# Nanobody replacements against an SCP2 domain-containing protein

The target is an SCP2 domain-containing protein from an Acidimicrobiia bacterium.

Target sequence: MRDPQYRRGLVLEYLSDEWIQEADAALEASGLRAPDGERFAVEQRVGEVVFHMVFDSSGVSVRTGAASDPAVVFCQSWDTAVAIAQGEQSAEEAVLNGEITFEGDPMALLSHRRLLAHAEDVFADVRARTAWDT

Starting nanobody (numbered sequentially, like the target): QVQLQESGGGLVQAGGSLRLSCAASGSISSNAAMGWYRQAPGKEREFVAAIFSSGRTNYADSVKGRFTISRDNAKNTVYLQMNSLKPEDTAVYYCAVAQGRYFPTQYWGQGTQVTVSS

The two are predicted to dock like this:
């Protein structure tokens, strides 16, 4: 057994299955949900990794794989995604530089901007335990 | 809830200059990025230039040294100074604004025609 002060949490590789499971658990614990009668999905394609989030009145989830009816799909390279997640580049810069592309209806995200911002805040603990080996 | 209004397009002879303006109004973030894209007939929309909230800029290789982007934060207005214009610069120029940290949205203006004649 190591030093008793050793943290019991494991370092998670970014966007691994374990990372996605921890992010999903954090979203479930947060109690975030969309207003009644609303449902939308956001898909992320990061290099070879595909995952999606679903927002509805029962909560917010994240799963590996493509969404069946995404409102928006974001596409970016692994390096771009890591740089943004580490705060080395902003997503706004990456979009205007063409490093992030998207498909679908971005207007669907405008009415949900506060919910999306709260979902970003929920990931802070998972990011603190993330390995960024690129 | 961001509205973008471009102005300054028109017809100009090769070698000439134009200055485009885009005023942004509505719920615009202090961290928003602003820029310009263009689309020639039968072509895909392409990146031209961007200016970030930090003041950093980025340019497509085809316009470096000829075009200059700037912004006036007090007016939420972005400018594109286009010098040494060529016929291949003929396009509809679109103002673009991006905001949102992990779920960015991108807003487009209606576009302004730039035509460069030989």
């Amino acid at each position: 057994m190591r030093d008793p002060q050793y943290r019991r949490g494991l370092v998670l590789e970014y966007l691994s299955d374990e990372w996605i499971q921890e992010a999903d658990a954090a979203l479930e614990a947060s109690g975030l949900r969309a207003p009644d009668g609303e449902r939308f999905a956001v898909e992320q394609r990061v290099g070879e990794v595909v995952f999606h989030m679903v927002f509805d009145s029962s909560g917010v989830s994240v799963r590996t794989g493509a969404a069946s009816d995404p409102a928006v799909v974001f596409c970016q390279s692994w390096d771009t995604a890591v740089a943004i997640a580490q705060g080395e580049q902003s997503a706004e810069e990456a979009v205007l530089n063409g490093e992030i592309t998207f498909e679908g209806d971005p207007m669907a995200l405008l009415s949900h901007r506060r919910l999306l911002a709260h979902a970003e805040d929920v990931f802070a603990d998972v990011r603190a335990r993330t390995a960024w080996d690129t | 809830q961001v509205q973008l209004q471009e102005s300054g397009g028109g017809l100009v002879q090769a070698g000439g200059s134009l200055r485009l303006s885009c005023a942004a109004s509505g719920s615009i973030s202090s961290n928003a990025a602003m820029g310009w894209y263009r689309q020639a007939p039968g072509k895909e929309r392409e990146f031209v230039a961007a200016i970030f909230s930090s003041g950093r800029t980025n340019y497509a290789d085809s316009v470096k040294g000829r075009f200059t982007i700037s912004r006036d934060n007090a007016k939420n207005t972005v400018y594109l100074q286009m010098n040494s214009l060529k016929p291949e610069d003929t396009a509809v120029y679109y103002c673009a604004v991006a905001q949102g940290r992990y779920f960015p949205t991108q807003y487009w203006g209606q576009g302004t025609q730039v035509t460069v004649s030989s």

All structures and binding outcomes here are computed predictions, not measurements.

## 1. Alanine 98 to glycine

How does changing the binder's alanine 98 to glycine, in CDR3, affect the starting design, the first incumbent?

Result: The candidate probably underperforms it by far. Ala98 rests against target Glu92, Val95 and Leu96, whereas with glycine no reliable binding arrangement emerges. Losing the methyl group may leave a gap and loosen the loop.

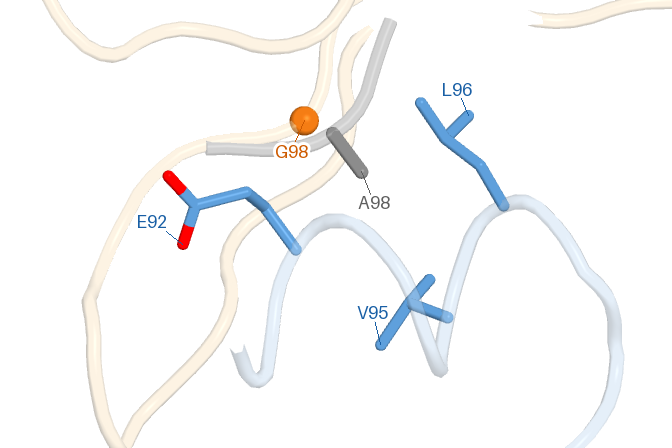
Alanine 98 (gray) to glycine (orange), with target Glu92, Val95 and Leu96 (blue). Each close-up shows one of several predicted models, with close polar atoms joined by dashes; the text follows the consensus of the predictions, so the two can differ.

## 2. Proline 104 to phenylalanine

Is changing proline 104 to phenylalanine, in CDR3, likely to harm binding?

Result: Yes, severe harm is predicted. Pro104 nestles against target Phe74, Ala91 and Val95, while the candidate cannot be placed with confidence. This hydrophobic patch may need proline's compactness or its backbone constraint.

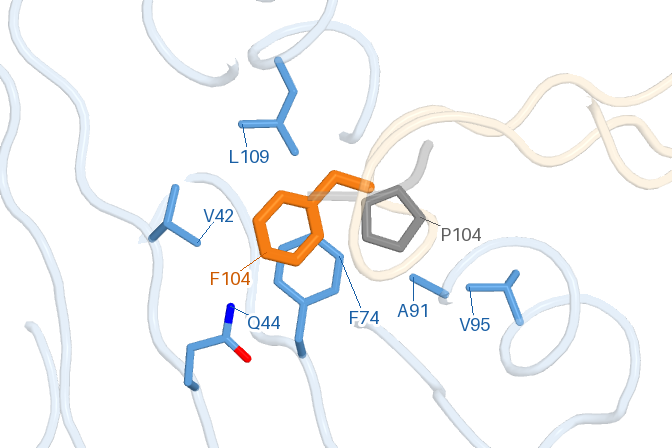
Proline 104 to phenylalanine, overlaid on the incumbent's pose, with target Val42, Gln44, Phe74, Ala91, Val95 and Leu109.

## 3. Alanine 98 to tyrosine

Does changing alanine 98 to tyrosine improve, impair or maintain binding?

Result: It greatly impairs predicted binding. Alanine's fit against target Glu92, Val95 and Leu96 gives way to an uncertain pose. Glycine may be too small for this space, and tyrosine too bulky.

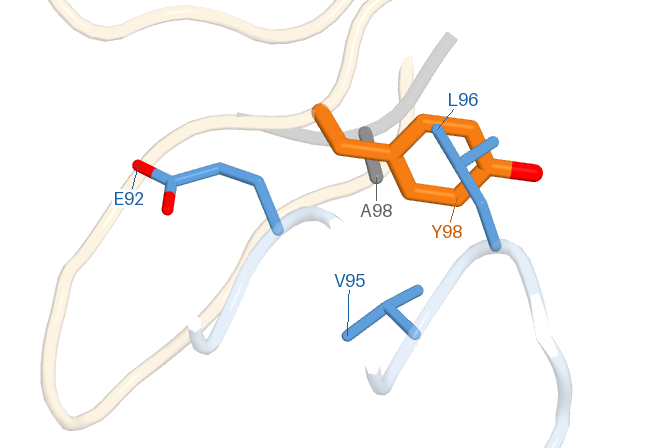
Alanine 98 to tyrosine, with target Glu92, Val95 and Leu96.

## 4. Methionine 34 to leucine

In what direction, if any, does changing methionine 34 to leucine, in CDR1, move binding?

Result: Downward, by prediction. Both side chains only graze target Leu96, but binder Thr105 loses contact with target Leu110. The effect looks indirect, perhaps arising from the nanobody's internal packing.

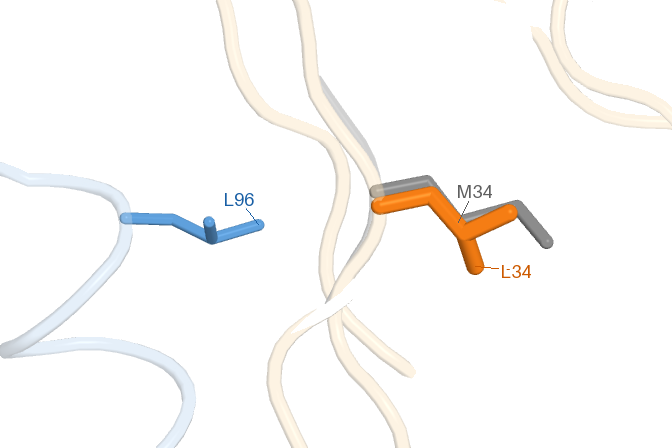
Methionine 34 to leucine, with target Leu96.

## 5. Phenylalanine 103 to tyrosine

True or false: changing phenylalanine 103 to tyrosine, in CDR3, weakens binding relative to the incumbent.

Result: False; predicted binding improves, and this candidate becomes the incumbent. The ring stays against target Val42, Phe74, Leu116 and Glu120, trading Met53 for Leu109. Its hydroxyl now hydrogen-bonds to Glu120, which previously bonded to the backbone of binder residues 102 and 103. A polar tip plausibly suits this hydrophobic pocket bordered by an acid. Elsewhere, binder Thr105 gains target Met107, and binder Gln106 leaves target Leu96.

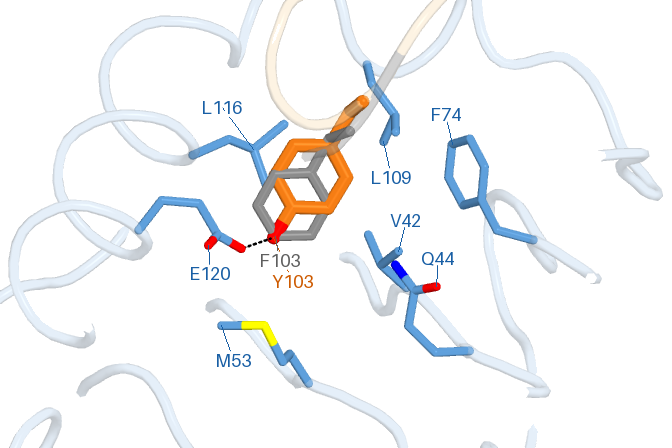
Phenylalanine 103 to tyrosine, with target Val42, Met53, Phe74, Leu109, Leu116 and Glu120.

## 6. Valine 97 to arginine

Could changing valine 97 to arginine, in CDR3, cost the binder some grip?

Result: Yes, the modelled grip loosens sharply. Valine brushes target Leu96, while arginine makes no lasting target contact. Despite gains elsewhere, binder Ala33 loses target Glu92 and Leu96, and binder Thr105 loses target Pro106. A long, charged side chain may distort the loop's base.

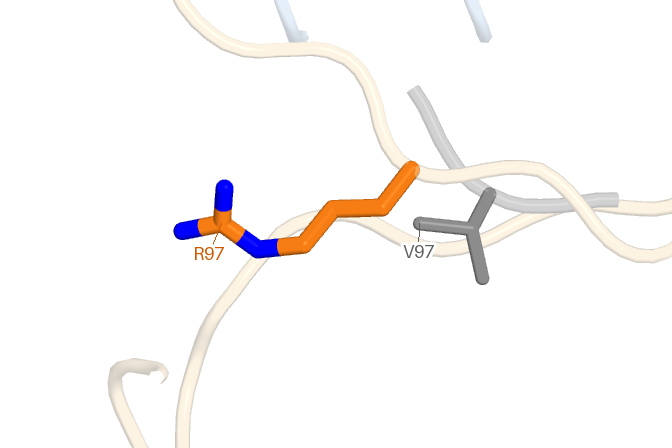
Valine 97 to arginine, with no target residue near enough to draw.

## 7. Glutamine 106 to methionine

How does a candidate changing glutamine 106 to methionine, in CDR3, compare with the incumbent?

Result: It probably outperforms the incumbent, and the replacement is kept. Glutamine lies against target Val95; methionine also reaches Leu96. A flexible, nonpolar side chain seems a better partner than an amide for these hydrophobic residues.

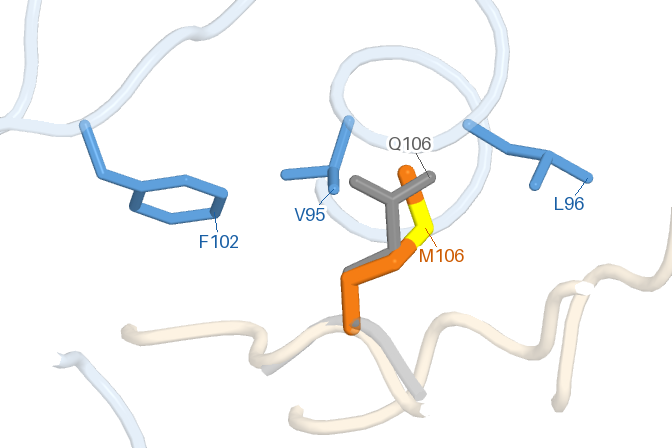
Glutamine 106 to methionine, with target Val95, Leu96 and Phe102.

## 8. Tyrosine 102 to tryptophan

Is changing tyrosine 102 to tryptophan, in CDR3, likely to harm binding?

Result: No, the prediction is neutral, and tyrosine stays. Tyrosine leans on target Glu120, and the larger ring adds Arg127. Extra contact does not guarantee a gain.

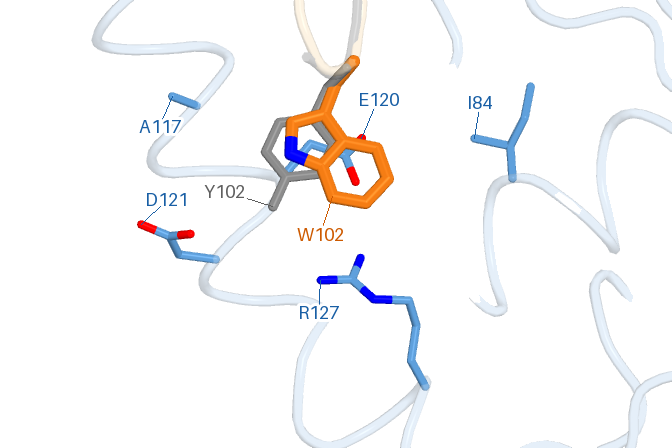
Tyrosine 102 to tryptophan, with target Ile84, Ala117, Glu120, Asp121 and Arg127.

## 9. Alanine 98 to proline

Does changing alanine 98 to proline improve, impair or maintain binding?

Result: It improves predicted binding and is carried forward. Proline keeps alanine's contacts with target Glu92, Val95 and Leu96, but the pose shifts. In the binder's framework, Tyr37 meets target Phe102, while Glu44 touches target Glu103 and hydrogen-bonds to the backbone of target Gly104. Binder Ala33 leaves target Glu92 and Leu96, and binder Tyr37 loses its bond to the Leu96 backbone. Proline may fill the space and stiffen the loop, avoiding both glycine's flexibility and tyrosine's bulk.

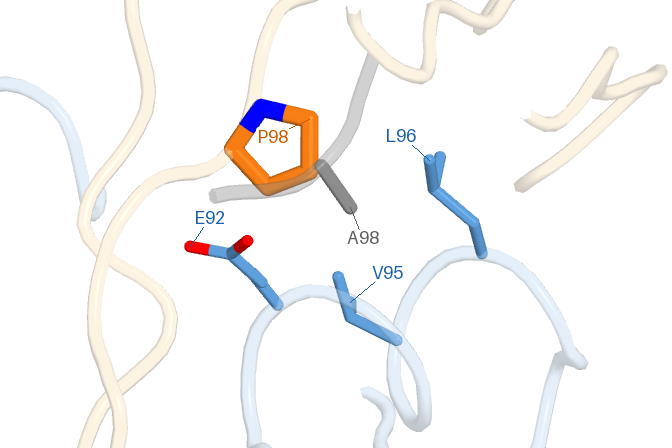
Alanine 98 to proline, with target Glu92, Val95 and Leu96.

## 10. Alanine 50 to proline

Which way, if any, does changing alanine 50 to proline, in CDR2, move binding?

Result: Computed binding moves downward. Either residue contacts target Leu96, but binder Phe47 slides from it toward target Asn97 and Gly98. Binder Arg45 gains target Phe102, yet binder Glu44 and Arg56 lose hydrogen bonds to target Gly104 and Asn97, respectively. Lacking a backbone NH, proline may disturb the strand here.

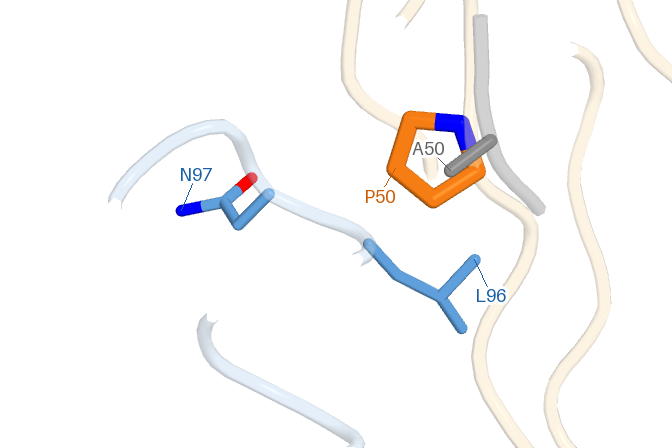
Alanine 50 to proline, with target Leu96 and Asn97.

## 11. Phenylalanine 52 to isoleucine

True or false: changing phenylalanine 52 to isoleucine, in CDR2, weakens binding relative to the incumbent.

Result: True, weaker binding is expected. Phenylalanine spans target Glu93, Leu96 and Asn97, whereas isoleucine only skims Asn97. Binder Glu44 also parts from target Glu103. Hydrophobicity apparently cannot substitute for the ring's reach and flat face.

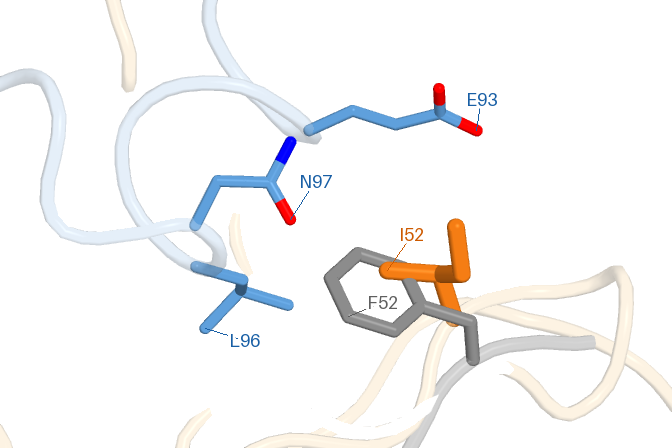
Phenylalanine 52 to isoleucine, with target Glu93, Leu96 and Asn97.

## 12. Phenylalanine 52 to asparagine

Could changing phenylalanine 52 to asparagine cost the binder some grip?

Result: Yes, the predicted grip loosens greatly. Asparagine sustains none of the ring's contacts, and binder Arg56 loses its hydrogen bond to target Asn97. A short, polar side chain probably leaves this surface uncovered.

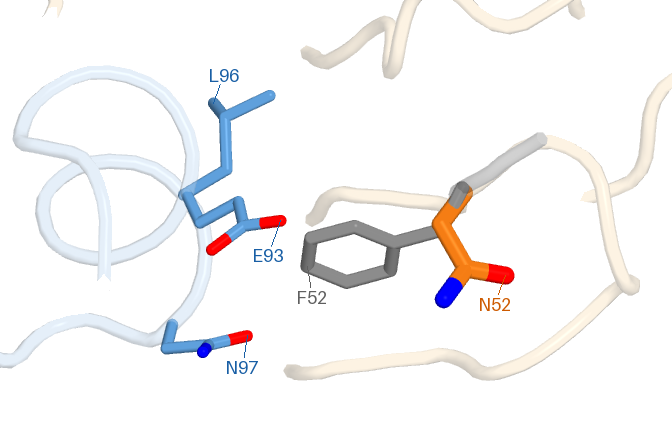
Phenylalanine 52 to asparagine, with target Glu93, Leu96 and Asn97.

## 13. Tyrosine 103 to phenylalanine

How does a candidate returning tyrosine 103 to phenylalanine compare with the incumbent?

Result: It probably underperforms. The ring remains in its pocket, exchanging target Phe74 for Met53, but the hydrogen bond to target Glu120 disappears. Together with candidate 5, this suggests the hydroxyl matters both before and after the pose shift.

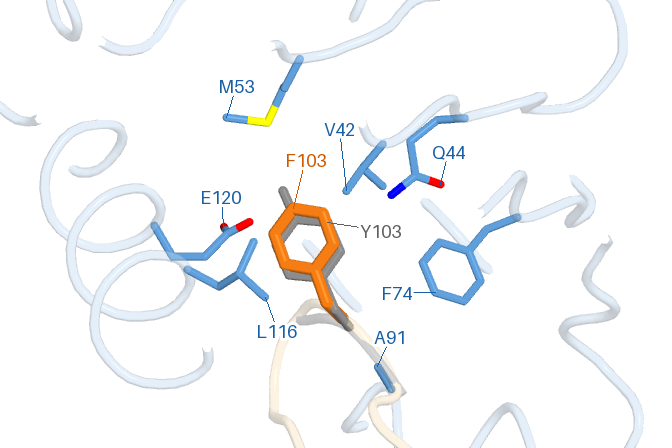
Tyrosine 103 to phenylalanine, with target Val42, Met53, Phe74, Leu116 and Glu120.

## 14. Phenylalanine 52 to tyrosine

Is changing phenylalanine 52 to tyrosine likely to harm binding?

Result: Yes, harm is predicted. Tyrosine hydrogen-bonds to the backbone and side chain of target Asn97, but phenylalanine's packing against Glu93, Leu96 and Asn97 is lost, as is binder Arg56's bond to Asn97. The new polar contacts apparently do not repay those losses.

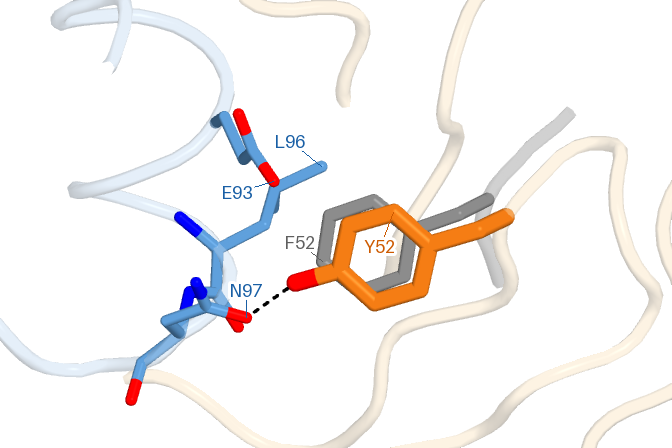
Phenylalanine 52 to tyrosine, with target Glu93, Leu96 and Asn97.

## 15. Asparagine 58 to valine

Does changing asparagine 58 to valine, in CDR2, improve, impair or maintain binding?

Result: It impairs modelled binding. Valine still touches target Asn97 but cannot reproduce asparagine's hydrogen bonds to the backbone of target Leu96 and Asn97. That stretch of backbone seems to need a polar partner.

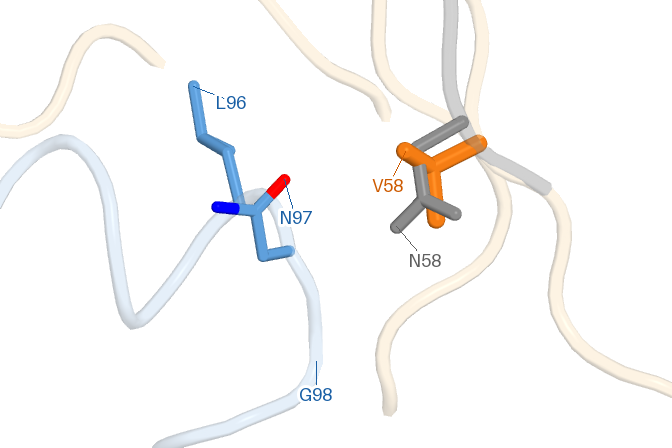
Asparagine 58 to valine, with target Leu96, Asn97 and Gly98.

## The final design

The best design combines phenylalanine 103 to tyrosine, glutamine 106 to methionine and alanine 98 to proline. It is predicted to bind far better than the start, with a confidently modelled interface.

Final sequence: QVQLQESGGGLVQAGGSLRLSCAASGSISSNAAMGWYRQAPGKEREFVAAIFSSGRTNYADSVKGRFTISRDNAKNTVYLQMNSLKPEDTAVYYCAVPQGRYYPTMYWGQGTQVTVSS

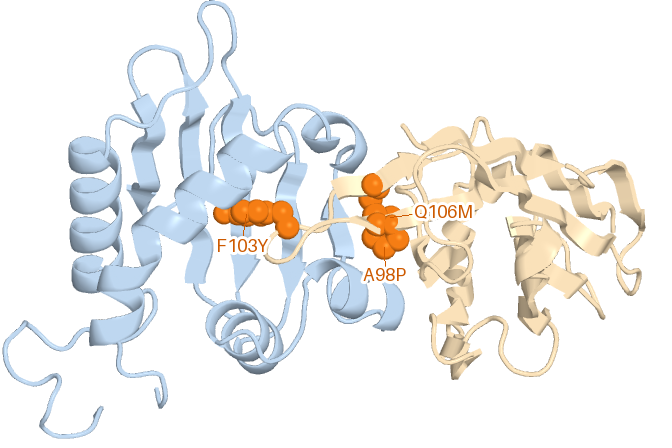
The final complex, with the target pale blue, the binder pale orange and the replaced side chains as orange spheres.

## What this target wants

In the binder's CDR3, the predictions favor compact, rigid prolines: Pro98 against target Glu92, Val95 and Leu96, and Pro104 against target Phe74, Ala91, Val95 and Ile100. Position 103 prefers tyrosine, pairing hydrophobic packing with a hydrogen bond to target Glu120. Methionine is favored over glutamine at binder position 106, although its partner in the final pose is target Pro106. Binder position 102 accepts tyrosine or tryptophan.

In CDR2, around target Leu96 and Asn97, they favor alanine at 50, phenylalanine's plain ring at 52 and a hydrogen-bonding amide at 58.

They disfavor glycine or tyrosine at binder position 98, a bulky ring at 104, proline at 50, smaller or hydroxyl-bearing replacements at 52, and valine at 58. Binder Met34 and Val97 hardly meet the target, yet the replacements tried there also weaken predicted binding.